# Designing a nanobody against an ASCH domain protein

The binder covered a patch of β-strands and flanking loops on an ASCH domain-containing protein from Betaproteobacteria. This surface combined hydrophobic side chains and serines with both acidic and basic loops. All structures and binding effects described here came from computational prediction, not from experiments.

Target sequence: MSWKLALPLWIRRLTLGTARYRWERVEDTPDEPAPGVIYLIGDGPEAWSAAMVCPCGCEALVSLSLIPTDRPRWKASVSPAGEISLHPSVWRKRGCRSHYSVVRGKIVWARGRARAPD

Starting nanobody: DVQLVESGGGLVQAGGSLRLSCAASGFTFRTRNMYWGRQAPGKGREWVSGINNDGFDTAYASSVKGRFTISRDNAKNTLYLQMNNLKPEDTALYYCVKDRYNGNIRNIYDEFAEYWGQGTQVTVSS

Co-folded model of the target and the binder:
Amino acid sequence: MSWKLALPLWIRRLTLGTARYRWERVEDTPDEPAPGVIYLIGDGPEAWSAAMVCPCGCEALVSLSLIPTDRPRWKASVSPAGEISLHPSVWRKRGCRSHYSVVRGKIVWARGRARAPD
Amino acid sequence: DVQLVESGGGLVQAGGSLRLSCAASGFTFRTRNMYWGRQAPGKGREWVSGINNDGFDTAYASSVKGRFTISRDNAKNTLYLQMNNLKPEDTALYYCVKDRYNGNIRNIYDEFAEYWGQGTQVTVSS
Repeated sequence: MSWKLALPLWIRRLTLGTARYRWERVEDTPDEPAPGVIYLIGDGPEAWSAAMVCPCGCEALVSLSLIPTDRPRWKASVSPAGEISLHPSVWRKRGCRSHYSVVRGKIVWARGRARAPD
Repeated sequence: DVQLVESGGGLVQAGGSLRLSCAASGFTFRTRNMYWGRQAPGKGREWVSGINNDGFDTAYASSVKGRFTISRDNAKNTLYLQMNNLKPEDTALYYCVKDRYNGNIRNIYDEFAEYWGQGTQVTVSS
């Protein structure tokens, strides 16, 4: 779908912060990653990284290593109902500085920070 | 076709500075973490620095931290390495690197490094 005008940041933050995220296995980072999707990237039985459009609405692509020997590293898990979780939390120390967890497809903001119209 | 073209190398005296550039094409640069690596004569490739896709997160090998600065210009599809206070041990062929999985700026895994440029030579005389 093509957008003629970009949505305001606060609408994007609200929409993305309350959406139930889905996941896709891909062999490479998509050229145009869709918001609301966690991409699990790898070309074998295991994914080596995860990528997602930042749920705060800043449009940054967040990249997370799933490689067991990396520091920092994350684990992705999928419930029997197909709901993705990421552990531990994501804390961007620069840029938008968002801090959240992904729990069964939902964004759980640290200290209740879920919106940005401020 | 993915291309990574490095430039800006040369001969410089110890204590001097150089700025390396890497022109990228054939992929969506703004969504990829990017890296500088180097290879000294007779040695294996080593990770020097990494930068995330929006440029806000950077990492450096301990041997270059405080002297080298990685940066990027996503509008120009270009990666940079500013090298200050150069030392003879910095003599190497420097390459920019595109990671296959885009997950970690703090290391290059040879099996995951998808493309290496041809490199630009930096030679630091004492």

Residues are numbered sequentially along each chain, without an antibody numbering scheme. Substitutions always refer to the binder, and each variant was compared with the best design so far.

## 1. Y101F/F112G

In CDR3, Y101 packed against target I41, G42 and W48 and hydrogen-bonded to D43 and S49, while F112 lay against W48 and I67. Predicted binding was greatly reduced. F101 kept only packing, on W48 and I67, and G112 made no stable contact. Losing the hydroxyl, the neighbouring ring or both could have been responsible.

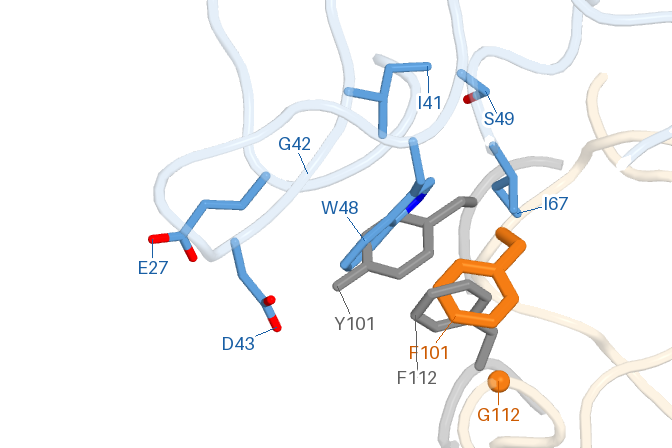
Y101F/F112G near target D43, W48 and I67, with old side chains gray, new ones orange and target residues blue. The close-ups each come from a single predicted structure, whose polar contacts are dashed; a bond that most other predictions lack is treated as absent in the text.

## 2. T28P/Y109L

T28 in CDR1 hydrogen-bonded to target D31; Y109 in CDR3 packed on I67 and D70 and hydrogen-bonded to T69 and D70. The pair was predicted to be damaging. P28 still touched D31 and L109 touched I67, but neither could donate a side-chain hydrogen bond, a likely cost beside acidic residues.

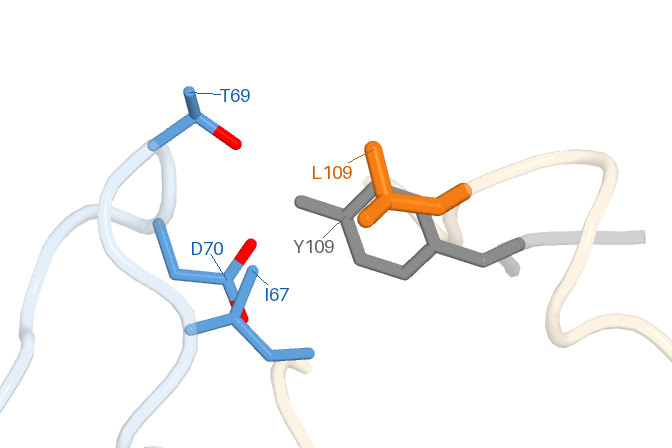
Y109L beside target I67, T69 and D70.

## 3. N33T/Y101G/Y109L

N33 in CDR1 grazed target S63, Y101 lay against W48 and its neighbours, and Y109 engaged the loop around D70. Predicted affinity decreased sharply. G101 only brushed W48, and T33 and L109 had no lasting contacts. Removing both tyrosines probably stripped away much of CDR3's binding surface.

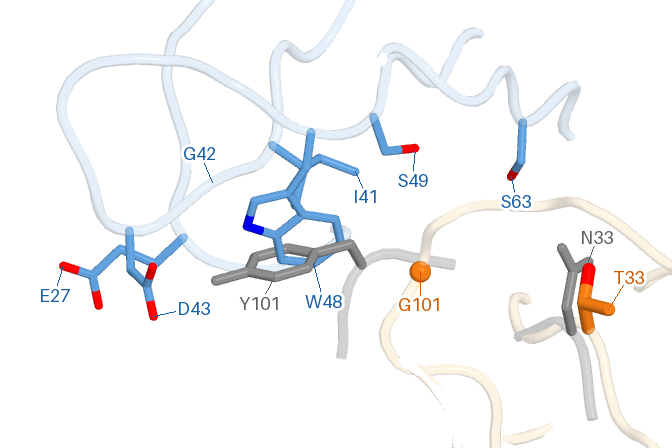
Y101G and N33T with target I41, W48 and S63.

## 4. R30E/N53I/D54Y

R30 in CDR1 formed a salt bridge with target E32. In CDR2, N53 hydrogen-bonded to the backbone of target L61, and D54 paired with R92. The variant was predicted to destabilize the complex severely, and it could not be placed reliably on the target. Reversing one charge and removing another plausibly spoiled the electrostatic match.

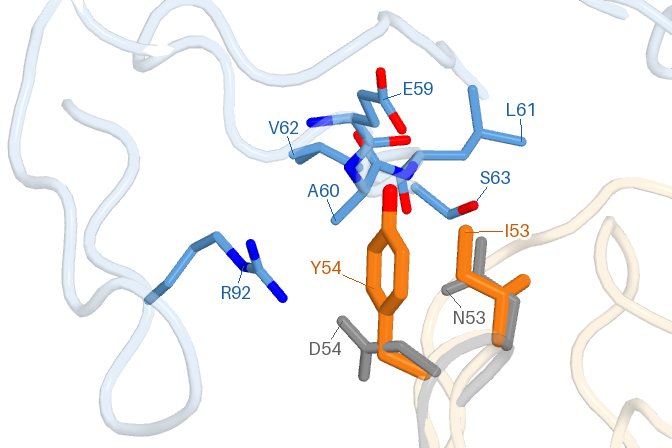
D54Y and N53I, superimposed on the earlier pose, near target L61 and R92.

## 5. G103T/N107E/Y109R

Within CDR3, G103 made a backbone hydrogen bond with target S65, N107 had no stable contact, and Y109 engaged I67, T69 and D70. Predicted binding improved, making this the best design so far. T103 packed on W48 and I67, while R109 kept the I67 contact and formed a salt bridge with D70. These gains may have outweighed the placement of E107 near the like-charged D70, although no substitution was tested alone.

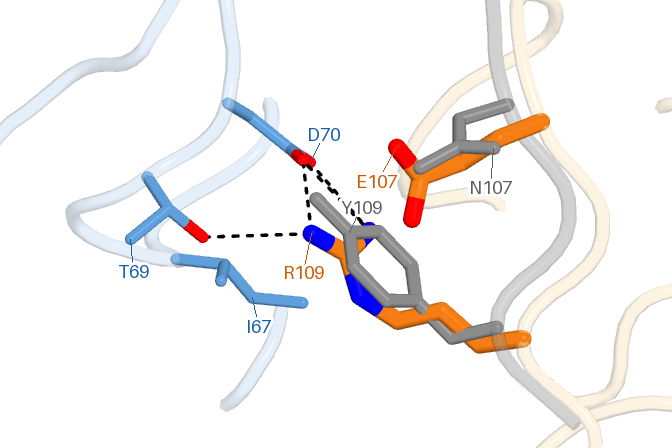
Y109R and N107E beside target I67, T69 and D70.

## 6. R30P/Y101I/T103P

R30 paired with target E32, Y101 spanned I41 to D43 and W48, and T103 touched W48 and I67. The combination was predicted to be highly damaging. P30 lost the salt bridge, I101 retained only W48, and P103 packed on S49, L64 and S65 instead. Isoleucine probably could not replace a broad, flat ring, and proline may have distorted the loop.

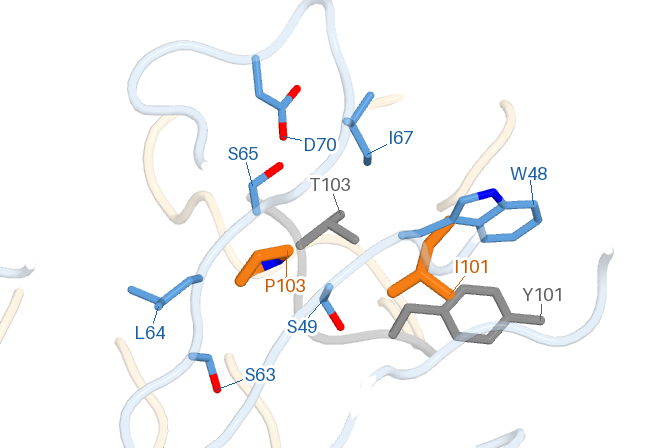
Y101I and T103P among target W48, S49, L64 and S65.

## 7. D54E/R100E/R109S

All three original residues formed salt bridges: D54 with target R92, R100 in CDR3 with D28, and R109 with D70. Predicted affinity fell steeply, and no dependable binding pose emerged. Removing two arginines and adding negative charge likely suited the target's acidic loops poorly.

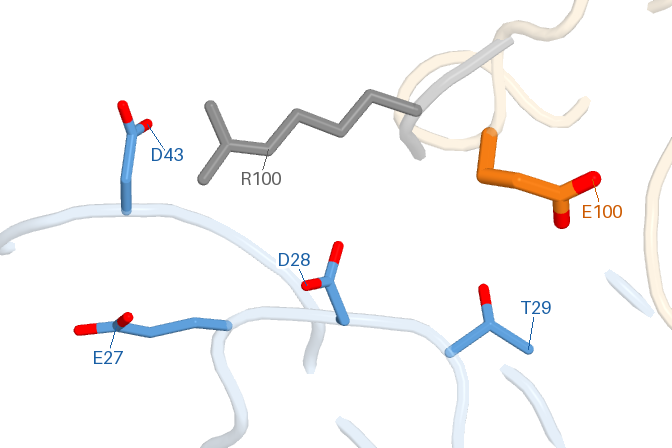
R100E, overlaid on the earlier pose, near target E27, D28 and D43.

## 8. F56L/R109Y

F56 in CDR2 packed on target R94 and G95, and R109 paired with D70. Predicted binding was reduced. L56 kept only a backbone hydrogen bond to R94, and the restored tyrosine touched I67 and hydrogen-bonded to D70. The loss could have reflected the missing charge pair, the reduced CDR2 packing or both.

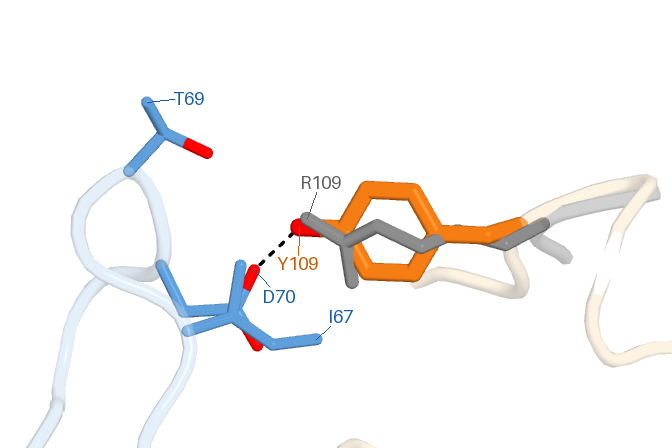
R109Y with target I67, T69 and D70.

## 9. R109H/F112V

R109 contacted target I67 and D70, and F112 covered W48 and I67. These changes were predicted to destabilize the complex strongly. H109 offered D70 a hydrogen bond in place of the salt bridge, and V112 had no steady partner. Like glycine earlier, valine seemed too short to reach the hydrophobic patch.

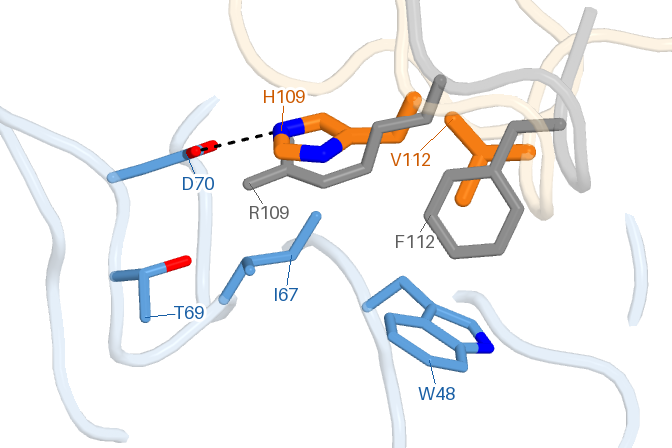
R109H/F112V near target W48, I67 and D70.

## 10. F56L/T103L/I108L

F56 rested on target R94 and G95, T103 touched W48 and I67, and I108 in CDR3 had no persistent contact. Predicted affinity decreased. L56 again lost its packing and L108 stayed unengaged. L103 additionally reached S49 and S65, but binder N104 lost its hold on D70, suggesting that the extra bulk shifted the loop.

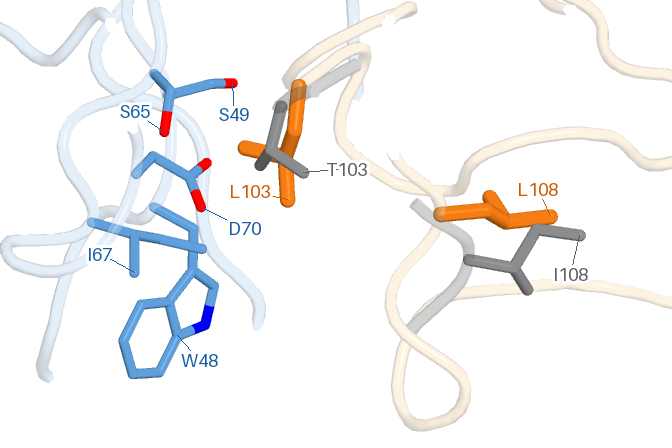
T103L and I108L near target W48, S65, I67 and D70.

## 11. R30K/Y101Q

R30 paired with target E32, while Y101 packed across I41, G42, D43 and W48. Predicted binding was much reduced. K30 preserved the salt bridge, whereas Q101 kept only W48 packing and the backbone hydrogen bond to S49. This pointed to the missing tyrosine as the likelier cause.

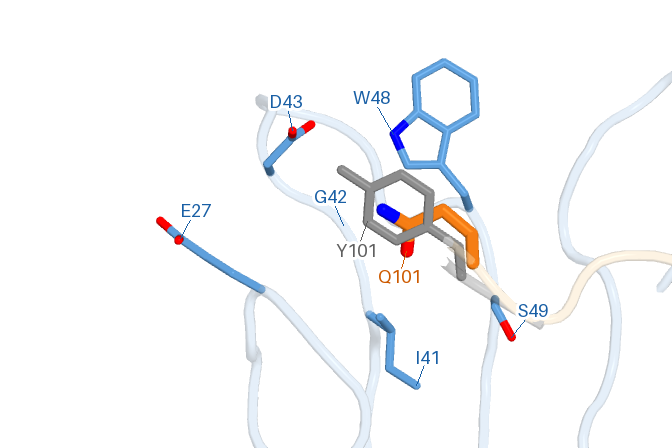
Y101Q with target I41, G42, D43, W48 and S49.

## 12. R32K/N33Y

In CDR1, R32 lightly touched target T29, and N33 now had no regular contact. The pair was predicted to be advantageous and was carried forward. K32 formed a salt bridge with D28, replacing the one from binder R100. Y33 packed on S63, as binder N102 now did too, so fuller coverage of this strand may have helped.

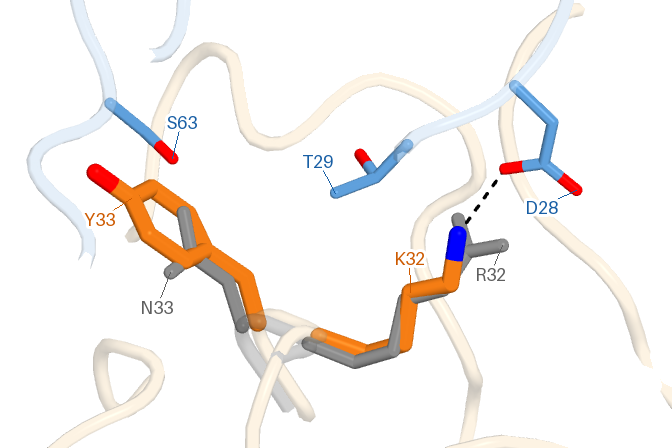
R32K/N33Y beside target D28, T29 and S63.

## 13. T103S/F112N

Both T103 and F112 packed against target W48 and I67. The variant was predicted to be very damaging. S103 and N112 merely skimmed those residues, consistent with smaller, more polar side chains covering a hydrophobic surface poorly.

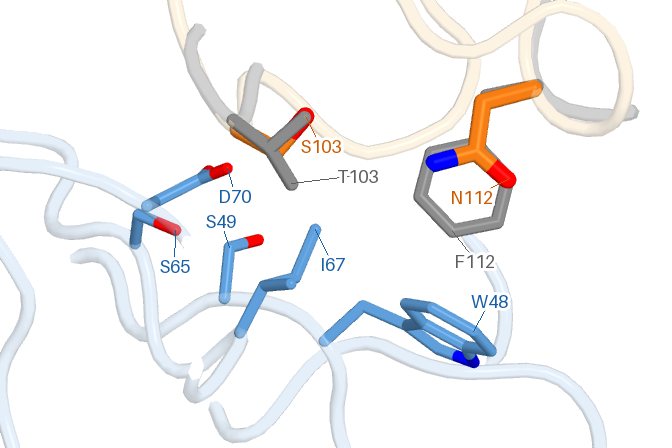
T103S/F112N around target W48 and I67.

## 14. F56L/D99T

F56 packed on target R94 and G95; D99 in CDR3 had no stable target contact. The substitutions were predicted to stabilize the complex, giving a new best design so far. L56 packed on R94, and T99 remained unengaged. Elsewhere, binder R109 gained a hydrogen bond to T69, N102 took over the S49 bond from Y101, and T103 lost W48.

The contacts did not clearly explain the gain. Removing a negative charge may have helped, but F56L, present in two earlier losses, was never isolated.

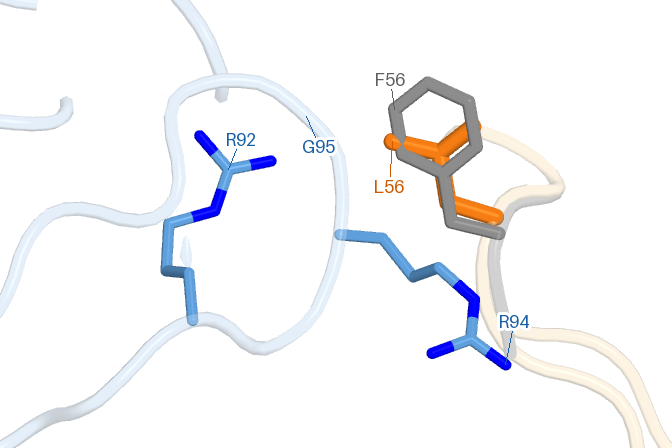
F56L near target R92, R94 and G95.

## 15. Y33H/N102H/R109N

Y33 packed on target S63, N102 in CDR3 hydrogen-bonded to S49 and S63, and R109 engaged I67, T69 and D70. Predicted affinity dropped substantially. H33 hardly reached S63, and H102 and N109 both hydrogen-bonded to D70. These bonds apparently could not replace the strand contacts and the salt bridge.

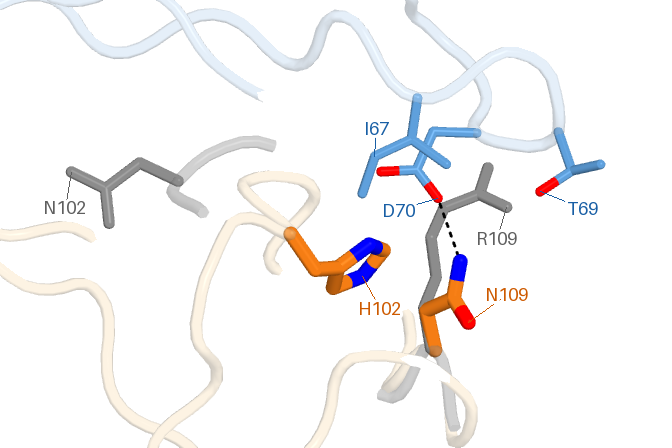
N102H and R109N near target I67, T69 and D70, with the old binder superimposed on the new pose.

## 16. Y33S/Y101I/T103M

Y33 touched target S63, Y101 covered I41, G42 and W48, and T103 touched I67. Predicted binding was markedly reduced. I101 still reached I41 and W48, but S33 and M103 made no consistent contacts. Packing lost at several sites was the likely reason.

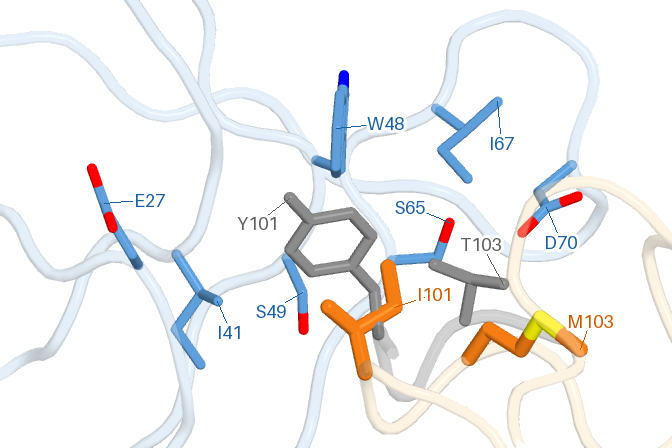
Y101I and T103M near target I41, W48 and I67.

## The final design and the target's preferences

Variant 14 was the best overall, carrying R32K/N33Y/F56L/D99T/G103T/N107E/Y109R. Its interface was modelled with confidence, and its predicted binding was greatly improved over the start.

Final sequence: DVQLVESGGGLVQAGGSLRLSCAASGFTFRTKYMYWGRQAPGKGREWVSGINNDGLDTAYASSVKGRFTISRDNAKNTLYLQMNNLKPEDTALYYCVKTRYNTNIREIRDEFAEYWGQGTQVTVSS

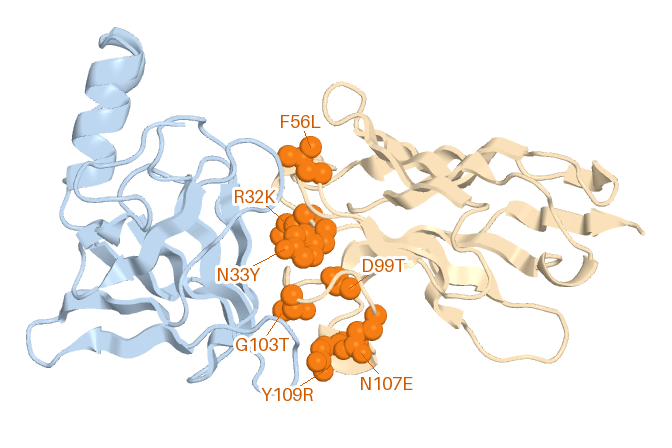
The final complex, with the target pale blue, the binder pale orange and side chains differing from the start as orange spheres.

The predictions favored aromatic cover for the target's hydrophobic patch: binder Y101 on I41, G42 and W48, and F112 on W48 and I67. Every variant replacing either fared far worse, though always alongside other substitutions. Nearby, they favored a compact threonine at binder position 103, with Y33 and N102 against target S63 and N104 hydrogen-bonded to D70.

Around this centre, they favored complementary charges: binder R30, K32 and R109 facing target E32, D28 and D70, and binder D54 facing R92. Binder T28 and N53 supplied hydrogen bonds to target D31 and the L61 backbone. The changes to avoid, by these predictions, were removing the central aromatic rings, neutralizing position 109, and turning arginines that faced the acidic loops into glutamates.